A lone tyrosine stands out on this surface: the only one at the site, it sits in a loop between an aspartate and a proline. Around it lie a greasy helical patch, a glycine-rich loop with positive charges, and an arginine-rich stretch. The target is molybdenum cofactor guanylyltransferase, and the binder is a 63-residue minibinder. Structures and outcomes alike are computed: they are a structural model's likely but unverified predictions, not measurements.

Target sequence: MTALTGVILAGGQGRRMGGQDKGLVLFNGIPLYQHVLQRLRPQVDIVMISANRNLDRYQLSGCTVIPDTLPDYPGPLAGMLSALLAAETEWIAFCSCDTPFVPVDYVDQLWRQREKAPAVWARSAERDHPALALLHRSLAEPLADYLQRGERRLMQFLREQGGHAVQVSQNEAPFRNVNTPEDLGENAE

Starting binder, the first reference: QIDIDALLAGVKDPRERLKMRIILRFRVAALTGEGRRAYERALRLRRENGDDDDYYYYDDYDY

Co-folded model of the target and the binder:
């Protein structure tokens, strides 16, 4: 089995959460990123967390915390590049901190159906989820080029590299995002 | 003015050399403002060309 690094993307601004660090917002009494961590850790050999604030809070997990190394480059691609550069494995599985119900086998499903592509991402019946993706670390240089051209669109990048989607679930519920206080509902604590 | 290859001359491991090259490219771009200007140029060209079809805005993806 090829060794895999998992990366939780937690570096966003949380605008729809009023600027809060979304990964640290409580969901059923536990920081949102920890729900993802519980589901991702068994699927990979090591986990890193991409974060740009509250680094000490994320470090309590025991995971390596990777801040963006790219000033002036907002968006998830900067965090993904920083993680690709930091990872010691050839393959990296990404997951956003806002998918607390992420399928416990999504990495295996992406792995098995990657074919010869250097990138694959999860699709549910109704939509693509490009933040739930498996990338080969050789994509670091093309991603650096992409960002330096001024491009910021995640799925466009993956497609340019010959990536494809993998249908991971017939259900939408595992991919439910938590982005606003209303998404928390009765779980807001 | 900054010679990235010269800065990397002592780095023997090819993987480490590649990582450092990428990091230094971005440090140089930050010092010159080139990354910001490239981004602004790309946005302008997309508006002029009406190419919004494959647009994933990072607001939809606020991780």
């Amino acid at each position: 089995m090829t060794a895999l690094t998992g990366v939780i993307l937690a570096g966003g601004q949380g605008r729809r959460m009023g600027g809060q660090d979304k990964g640290l917002v409580l969901f059923n009494g536990i920081p949102l990123y920890q729900h993802v961590l519980q589901r991702l850790r068994p699927q990979v050999d090591i986990v890193m967390i991409s974060a740009n604030r509250n680094l000490d809070r994320y470090q309590l997990s025991g995971c390596t915390v990777i801040p963006d190394t790219l000033p002036d480059y907002p968006g998830p691609l900067a965090g993904m590049l920083s993680a690709l550069l930091a990872a010691e494995t050839e393959w990296i599985a990404f997951c956003s901190c806002d998918t607390p119900f992420v399928p416990v086998d999504y990495v295996d499903q992406l792995w098995r159906q990657r074919e010869k592509a250097p990138a694959v991402w999860a699709r549910s019946a109704e939509r693509d989820h490009p933040a739930l993706a498996l990338l080969h670390r050789s994509l670091a240089e093309p991603l650096a080029d992409y960002l330096q051209r001024g491009e910021r669109r995640l799925m466009q990048f993956l497609r340019e590299q010959g990536g494809h989607a993998v249908q991971v679930s017939q259900n939408e519920a595992p991919f439910r995002n938590v982005n606003t206080p209303e998404d928390l509902g009765e779980n807001a604590e | 003015q900054i010679d990235i290859d010269a800065l990397l001359a002592g780095v023997k491991d090819p993987r480490e050399r590649l990582k450092m090259r990428i990091i230094l490219r971005f440090r140089v771009a930050a010092l010159t403002g080139e990354g910001r200007r490239a981004y602004e140029r790309a946005l302008r060209l997309r508006r002029e060309n009406g190419d919004d079809d494959d647009y994933y805005y990072y607001d939809d993806y606020d991780y």

The tyrosine is the target's Y73. In the starting model, the binder's F26 packs against it and against L70, L81, A144 and L147. Each variant below is compared with the reference, the best design so far.

## G35->V/Y61->M/D62->N

G35 is in the binder's helix 3 and grazes the target's Y73. Y61 and D62 are in the C-terminal tail; Y61 has no lasting contact, while D62 skims G12, G14, R15, R16, K22 and N179. Could G35->V/Y61->M/D62->N give the binder a tighter hold on the target?

Prediction: No, a looser hold. The reference stays. The model cannot place this variant with confidence, so there are no new contacts to read. Losing D62's negative charge near R15, R16 and K22 may contribute, but three mutations came together.

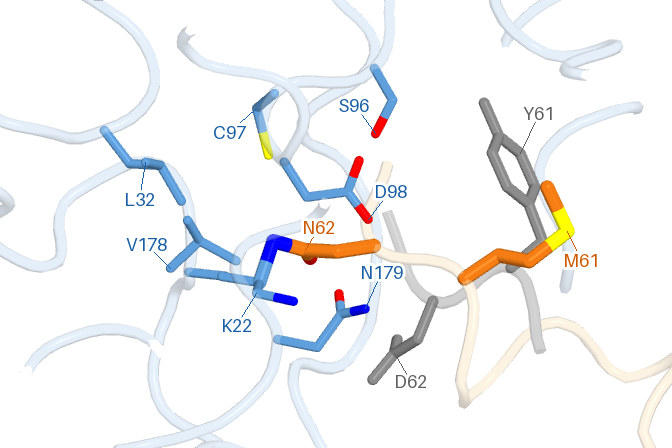
Close-up of Y61->M and D62->N near the target's K22, D98 and N179, with old side chains gray, new ones orange and target residues blue. Throughout, dashed lines are the polar contacts of just the one model drawn; the text follows the consensus of the predictions, so the two can differ.

## R46->Y/D54->L/D62->N

In the binder, R46 (helix 3) lies near the target's R153, positive facing positive, and D54 (helix 4) packs on that same arginine. D62 again skims the glycine-rich loop. Would R46->Y/D54->L/D62->N disrupt binding to the target?

Prediction: Yes, binding is disrupted. The reference stays. Again no trustworthy pose emerges. Removing R46 should ease a repulsion, so the cause may lie with the two lost aspartates, though nothing here separates them.

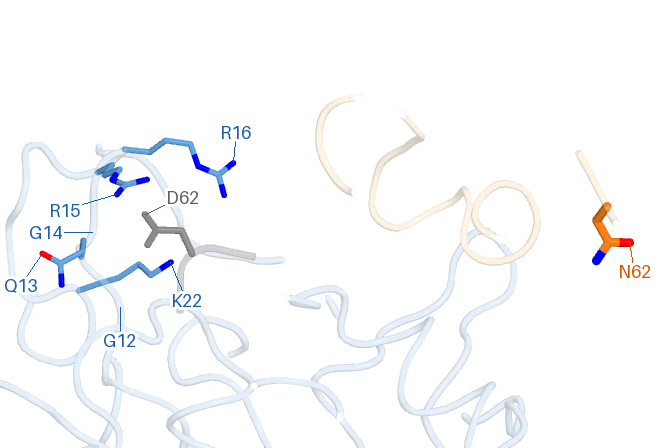
Close-up of D62->N, with the variant laid onto the earlier design's pose, near the target's G12, Q13, G14, R15, R16 and K22.

## R46->H

Here R46, with its like charge near the target's R153, changes alone. Is the R46->H variant predicted to be the better binder here?

Prediction: No, predicted comparable. The reference stays. H46 packs on the target's P74 and R152 and hydrogen-bonds to R152. The pose shifts, however: the binder's L18 now packs on L85 and Y39 on Y73, while R15 loses R137 and I22 loses A140 and E141. Gains and losses probably offset each other.

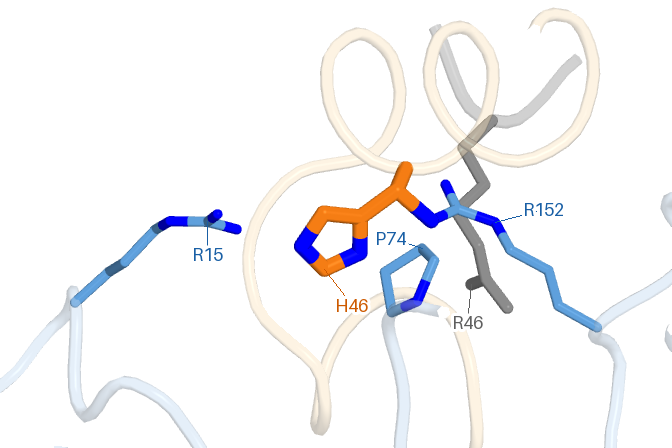
Close-up of R46->H, with the old binder laid onto the new pose, near the target's R15, P74 and R152.

## I22->Y

I22, in the binder's helix 2, packs on the target's L85, A140 and E141. Could I22->Y give the binder a tighter hold on the target?

Prediction: No, a looser hold. The reference stays. The model finds no reliable placement. Tyrosine is larger than isoleucine and carries a polar hydroxyl, so it may suit this greasy spot poorly.

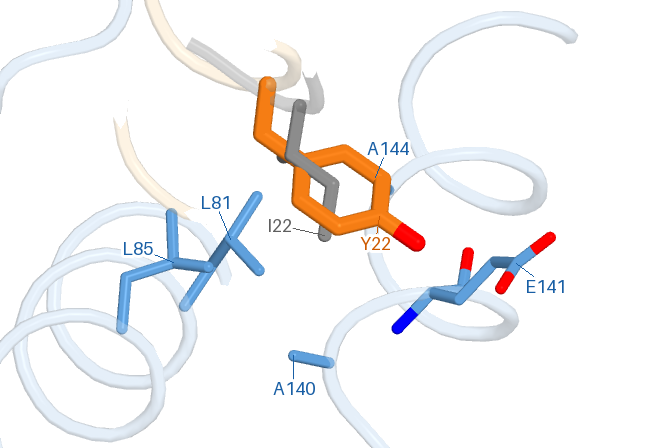
Close-up of I22->Y near the target's L81, L85, A140, E141 and A144.

## R15->W/K19->R/Y39->R

In helix 2, the binder's R15 hydrogen-bonds to the backbone of A87 and packs on R137, a residue of like charge. K19 packs on L85 and hydrogen-bonds to its backbone. Y39, in helix 3, packs on R152. Would R15->W/K19->R/Y39->R disrupt binding to the target?

Prediction: No, it enhances binding. All three mutations carry forward into the new reference. W15 packs on the target's L85, R137 and A140, R19 keeps both of K19's contacts, and R39 moves to P74. Swapping a repelled charge for a broad aromatic may help, but no variant isolates it.

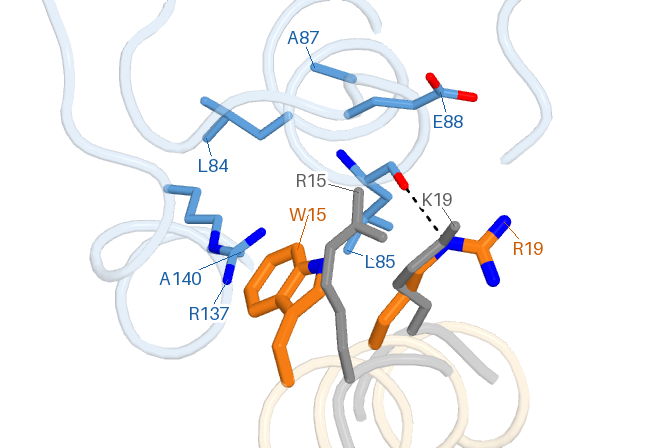
Close-up of R15->W and K19->R near the target's L84, L85, A87, E88, R137 and A140.

## Y58->D/D60->Y/D62->N

In the new reference, the binder's Y58 (helix 4) only grazes A131 and N177, and D60 has no lasting contact. D62 packs on the target's G14 and R15 and hydrogen-bonds to the backbone of R15 and R16. Is the Y58->D/D60->Y/D62->N variant predicted to be the better binder here?

Prediction: No, predicted comparable. The reference stays. N62 loses D62's contacts, and D58 and Y60 make only glancing ones. The pose shifts, bringing the binder's A38 onto Y73, D53 onto R15 and Y55 onto P76, which may make up the loss.

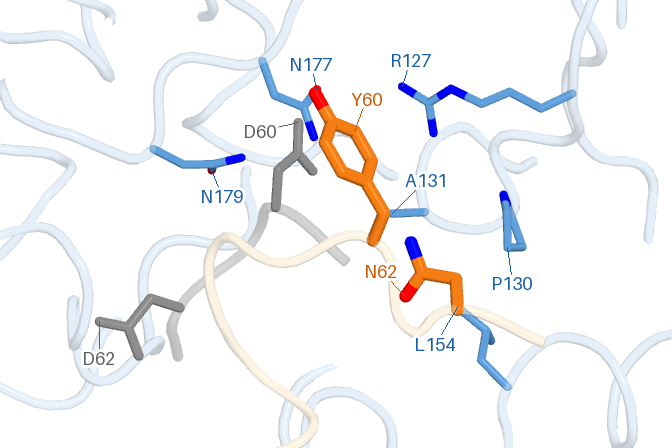
Close-up of D60->Y and D62->N, with the old binder laid onto the new pose, near the target's R127, P130, A131, L154, N177 and N179.

## A29->I/G35->T/D54->Y

The binder's A29 (helix 2) and G35 (helix 3) both graze the target's Y73, and G35 also brushes D72. D54 has no lasting contact in this reference. Could A29->I/G35->T/D54->Y give the binder a tighter hold on the target?

Prediction: No, a looser hold. The reference stays. I29 packs on the target's Q148, T35 and Y54 settle on nothing, and the pose shifts. These contacts do not explain the decline.

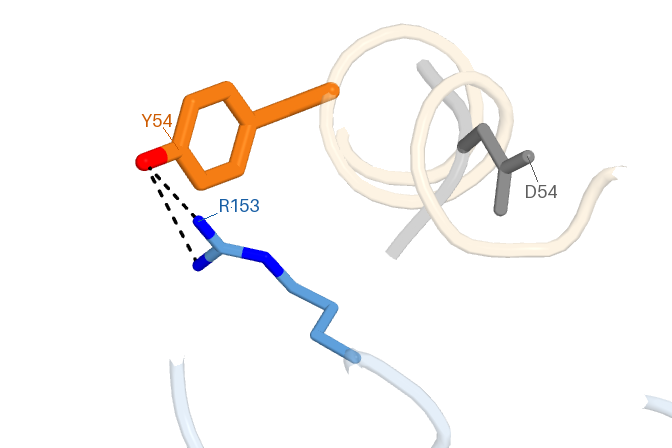
Close-up of D54->Y, with the old binder laid onto the new pose, near the target's R153.

## R46->Y/D54->L

Neither the binder's R46 nor its D54 has a lasting contact in the current reference. Would R46->Y/D54->L disrupt binding to the target?

Prediction: No, binding looks undisturbed. The reference stays. L54 packs on the target's R152 and R153, and the binder's A42 gains G150, while Y46 touches nothing steadily. The added contacts bring no predicted gain, and the model does not show why.

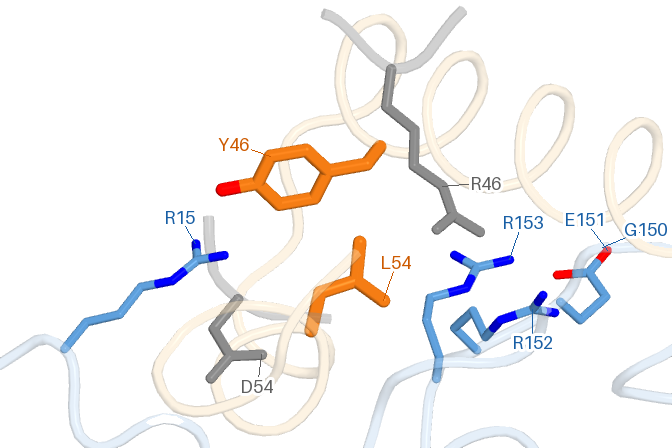
Close-up of R46->Y and D54->L near the target's R15, G150, E151, R152 and R153.

## R46->Y/Y63->V

R46 and Y63, the binder's last residue, both lack lasting contacts in the reference. Is the R46->Y/Y63->V variant predicted to be the better binder here?

Prediction: Yes, predicted better. Both mutations carry forward into the new reference. Neither new side chain touches the target steadily, but the pose shifts: the binder's F26 gains L147, A38 packs on Q148, and R41 hydrogen-bonds to the backbone of R149. D62 loses its bond to the backbone of R15. The benefit seems indirect, and the two mutations are not separated.

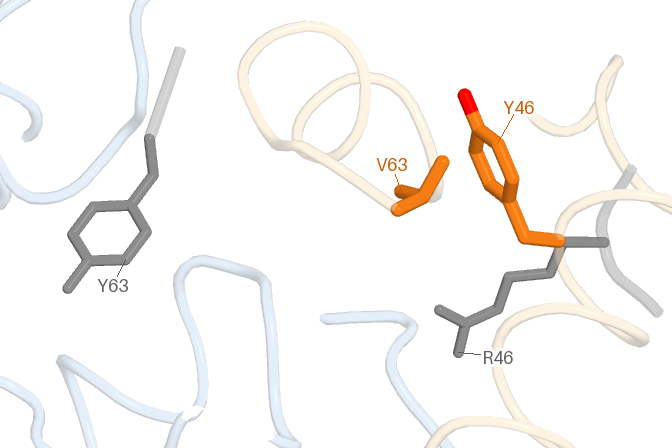
Close-up of R46->Y and Y63->V, with the old binder laid onto the new pose and no target residue close enough to be drawn.

## A42->K

The binder's A42, in helix 3, packs on the target's G150 and R152. Could A42->K give the binder a tighter hold on the target?

Prediction: No, a looser hold. The reference stays. K42 still packs on G150 and gains a salt bridge with E151. Yet the pose shifts, and A38 loses Q148, R41 loses the backbone of R149, and D54 loses R153. The longer side chain may crowd a place that suits a small one.

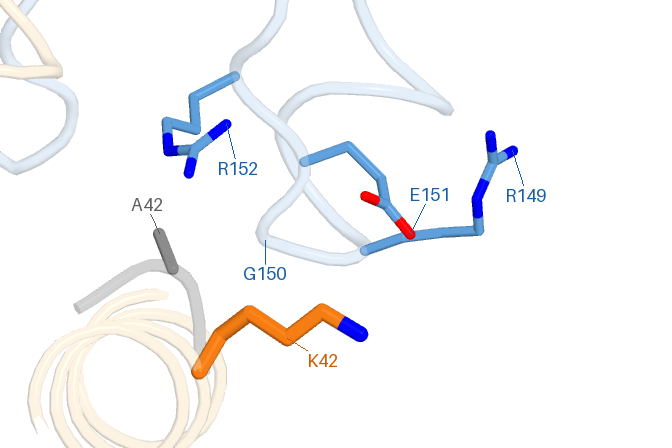
Close-up of A42->K near the target's R149, G150, E151 and R152.

## Y58->D

Y58 now does more than it did earlier: it packs on the target's G75 and R152 and hydrogen-bonds to R152. Would Y58->D disrupt binding to the target?

Prediction: Yes, binding is badly disrupted. The variant is predicted far worse, and the reference stays. D58 only grazes R153. The binder's R25 gains a salt bridge with E141, but A38, R39 and A42 lose Q148, P74 and G150. Aspartate has no aromatic ring to replace the lost packing, a likely reason.

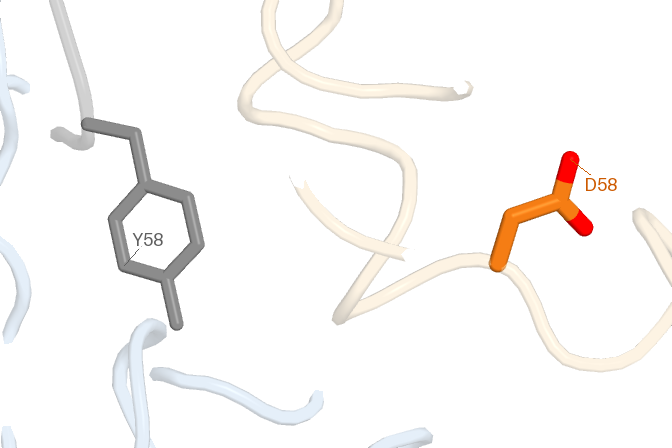
Close-up of Y58->D, with the old binder laid onto the new pose and no target residue close enough to be drawn.

## R41->Y

The binder's R41, in helix 3, hydrogen-bonds to the backbone of the target's Q148 and R149. Is the R41->Y variant predicted to be the better binder here?

Prediction: No, predicted worse. The reference stays. Y41 packs on G150 instead, and R19 gains a hydrogen bond to the backbone of L85. F26 loses L147, A38 loses Q148 and A42 loses G150. Tyrosine's single hydroxyl probably cannot replace arginine's several polar groups.

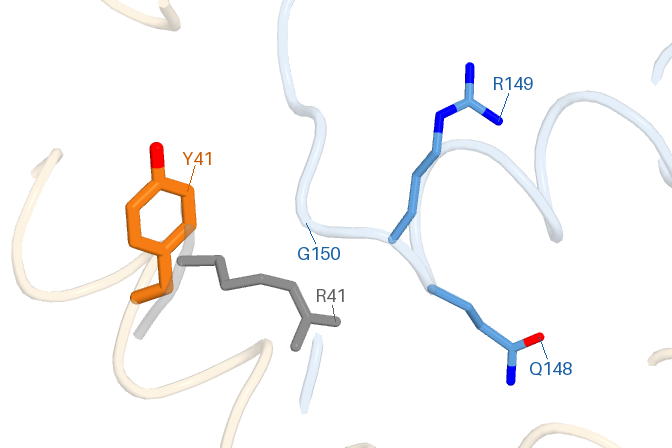
Close-up of R41->Y near the target's Q148, R149 and G150.

## A38->P/L45->M

Both residues are in the binder's helix 3. A38 packs on the target's Q148, while L45 grazes G150 and E151. Could A38->P/L45->M give the binder a tighter hold on the target?

Prediction: No, a looser hold. The reference stays. P38 only skims Q148, R149 and G150, and M45 touches nothing steadily. The pose shifts; Y46 and A42 gain P74, but F26 loses L147 and R41 loses the backbone of R149. Proline fits poorly inside helices and may be to blame, though L45->M came with it.

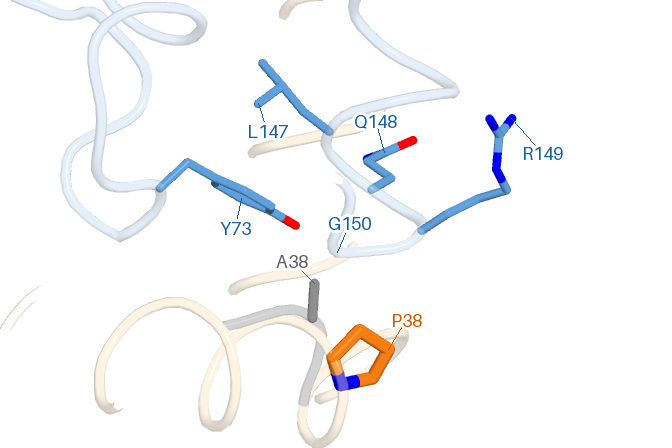
Close-up of A38->P near the target's Y73, L147, Q148, R149 and G150.

## R21->L/R25->S/D60->Y

In helix 2, the binder's R21 grazes E141, and R25 forms a salt bridge with D145 and a hydrogen bond to Q148. D60, in helix 4, now forms salt bridges with the target's R16 and K22 and pairs backbone to backbone with Q13 and G14, though it lies near the like-charged D98. Would R21->L/R25->S/D60->Y disrupt binding to the target?

Prediction: Yes, binding is severely disrupted. The variant is predicted far worse, and the reference stays. S25 keeps only the bond to Q148, L21 touches nothing steadily, and Y60 packs on G12. The loss of paired opposite charges is a likely reason, with no one mutation singled out.

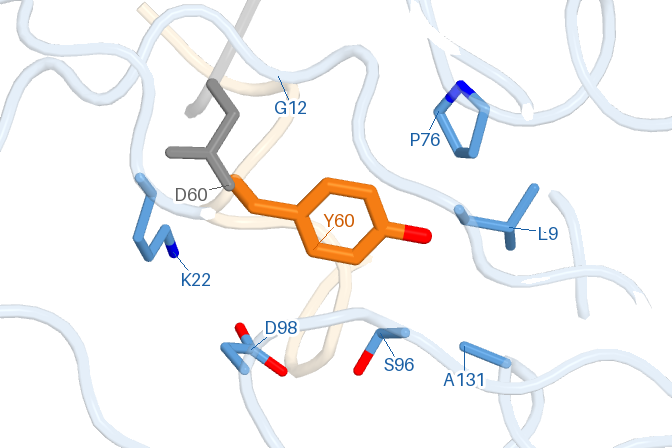
Close-up of D60->Y, with the old binder laid onto the new pose, near the target's L9, G12, K22, P76, S96, D98 and A131.

## R36->K

The binder's R36, in helix 3, only grazes the target's D72 in this reference. Is the R36->K variant predicted to be the better binder here?

Prediction: Yes, predicted better. The mutation carries forward into the new reference. K36 keeps the positive charge and still only grazes D72. Elsewhere, V63 packs on P74, and D60 no longer sits close to D98. Relief of that repulsion may help, but the link to position 36 is unclear.

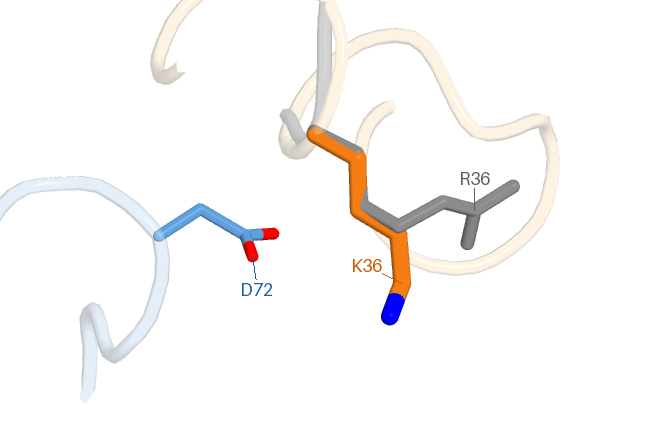
Close-up of R36->K near the target's D72.

## L18->N/F26->M

Both residues are in the binder's helix 2. L18 packs on the target's E141, and F26 packs on L70, Y73, L81, A144, L147 and Q148. Could L18->N/F26->M give the binder a tighter hold on the target?

Prediction: No, a looser hold. The reference stays. N18 only grazes E141, and M26 keeps just L70 and Y73. The binder's Y61 and V63 also lose P74. Less greasy, aromatic contact is a likely reason, though the two mutations are not separated.

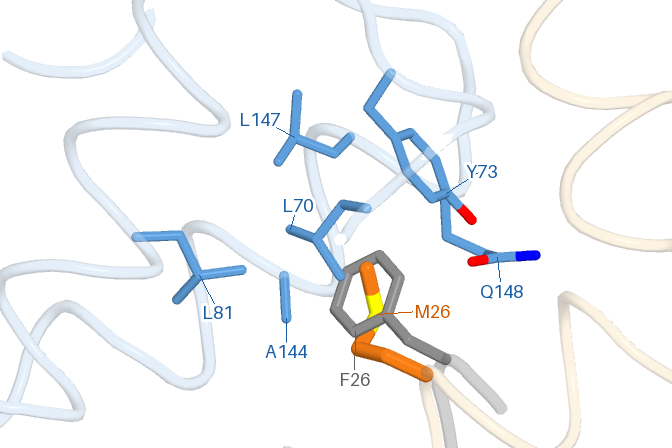
Close-up of F26->M near the target's L70, Y73, L81, A144, L147 and Q148.

## Which design comes out best?

The R36->K variant remains the reference. It differs from the start by R15->W, K19->R, R36->K, Y39->R, R46->Y and Y63->V, and is predicted to bind far better.

Final binder: QIDIDALLAGVKDPWERLRMRIILRFRVAALTGEGKRARERALRLYRENGDDDDYYYYDDYDV

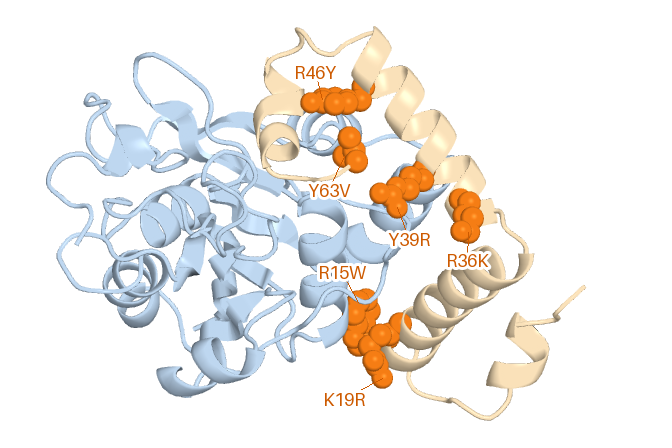
The whole final complex, with the target pale blue, the binder pale orange and the side chains that differ from the start shown as orange spheres.

## What does this target want from a binder?

The predictions favor a greasy helix 2 against the patch around the target's L85, A140, L147 and Y73. Position 22 favors isoleucine over tyrosine. Phenylalanine at 26 and tryptophan at 15 look favorable, though both were tested only alongside other mutations. R25 pairs with D145, and its loss came within a far worse variant.

On helix 3, arginine at 41 is favored for reaching the backbone of Q148 and R149, and a small alanine at 42 is favored beside G150. Proline at 38 is best avoided, with some doubt. Position 46 looks tolerant: histidine alone is comparable to arginine, and tyrosine is part of the best design. Lysine serves at 36.

Toward the C-terminus, tyrosine at 58 is favored once it packs on G75 and R152; when it only grazed the target, a variant replacing it was comparable. Negative charge at 60 and 62 suits the target's R16, K22 and glycine-rich loop. Replacing either never helps in these predictions, but neither was tested alone.

What to avoid, then, is bulk at 42, lost aromatic packing at 58, and polar groups in the greasy patch. A new contact is no guarantee either: K42 gains a salt bridge and is still predicted worse.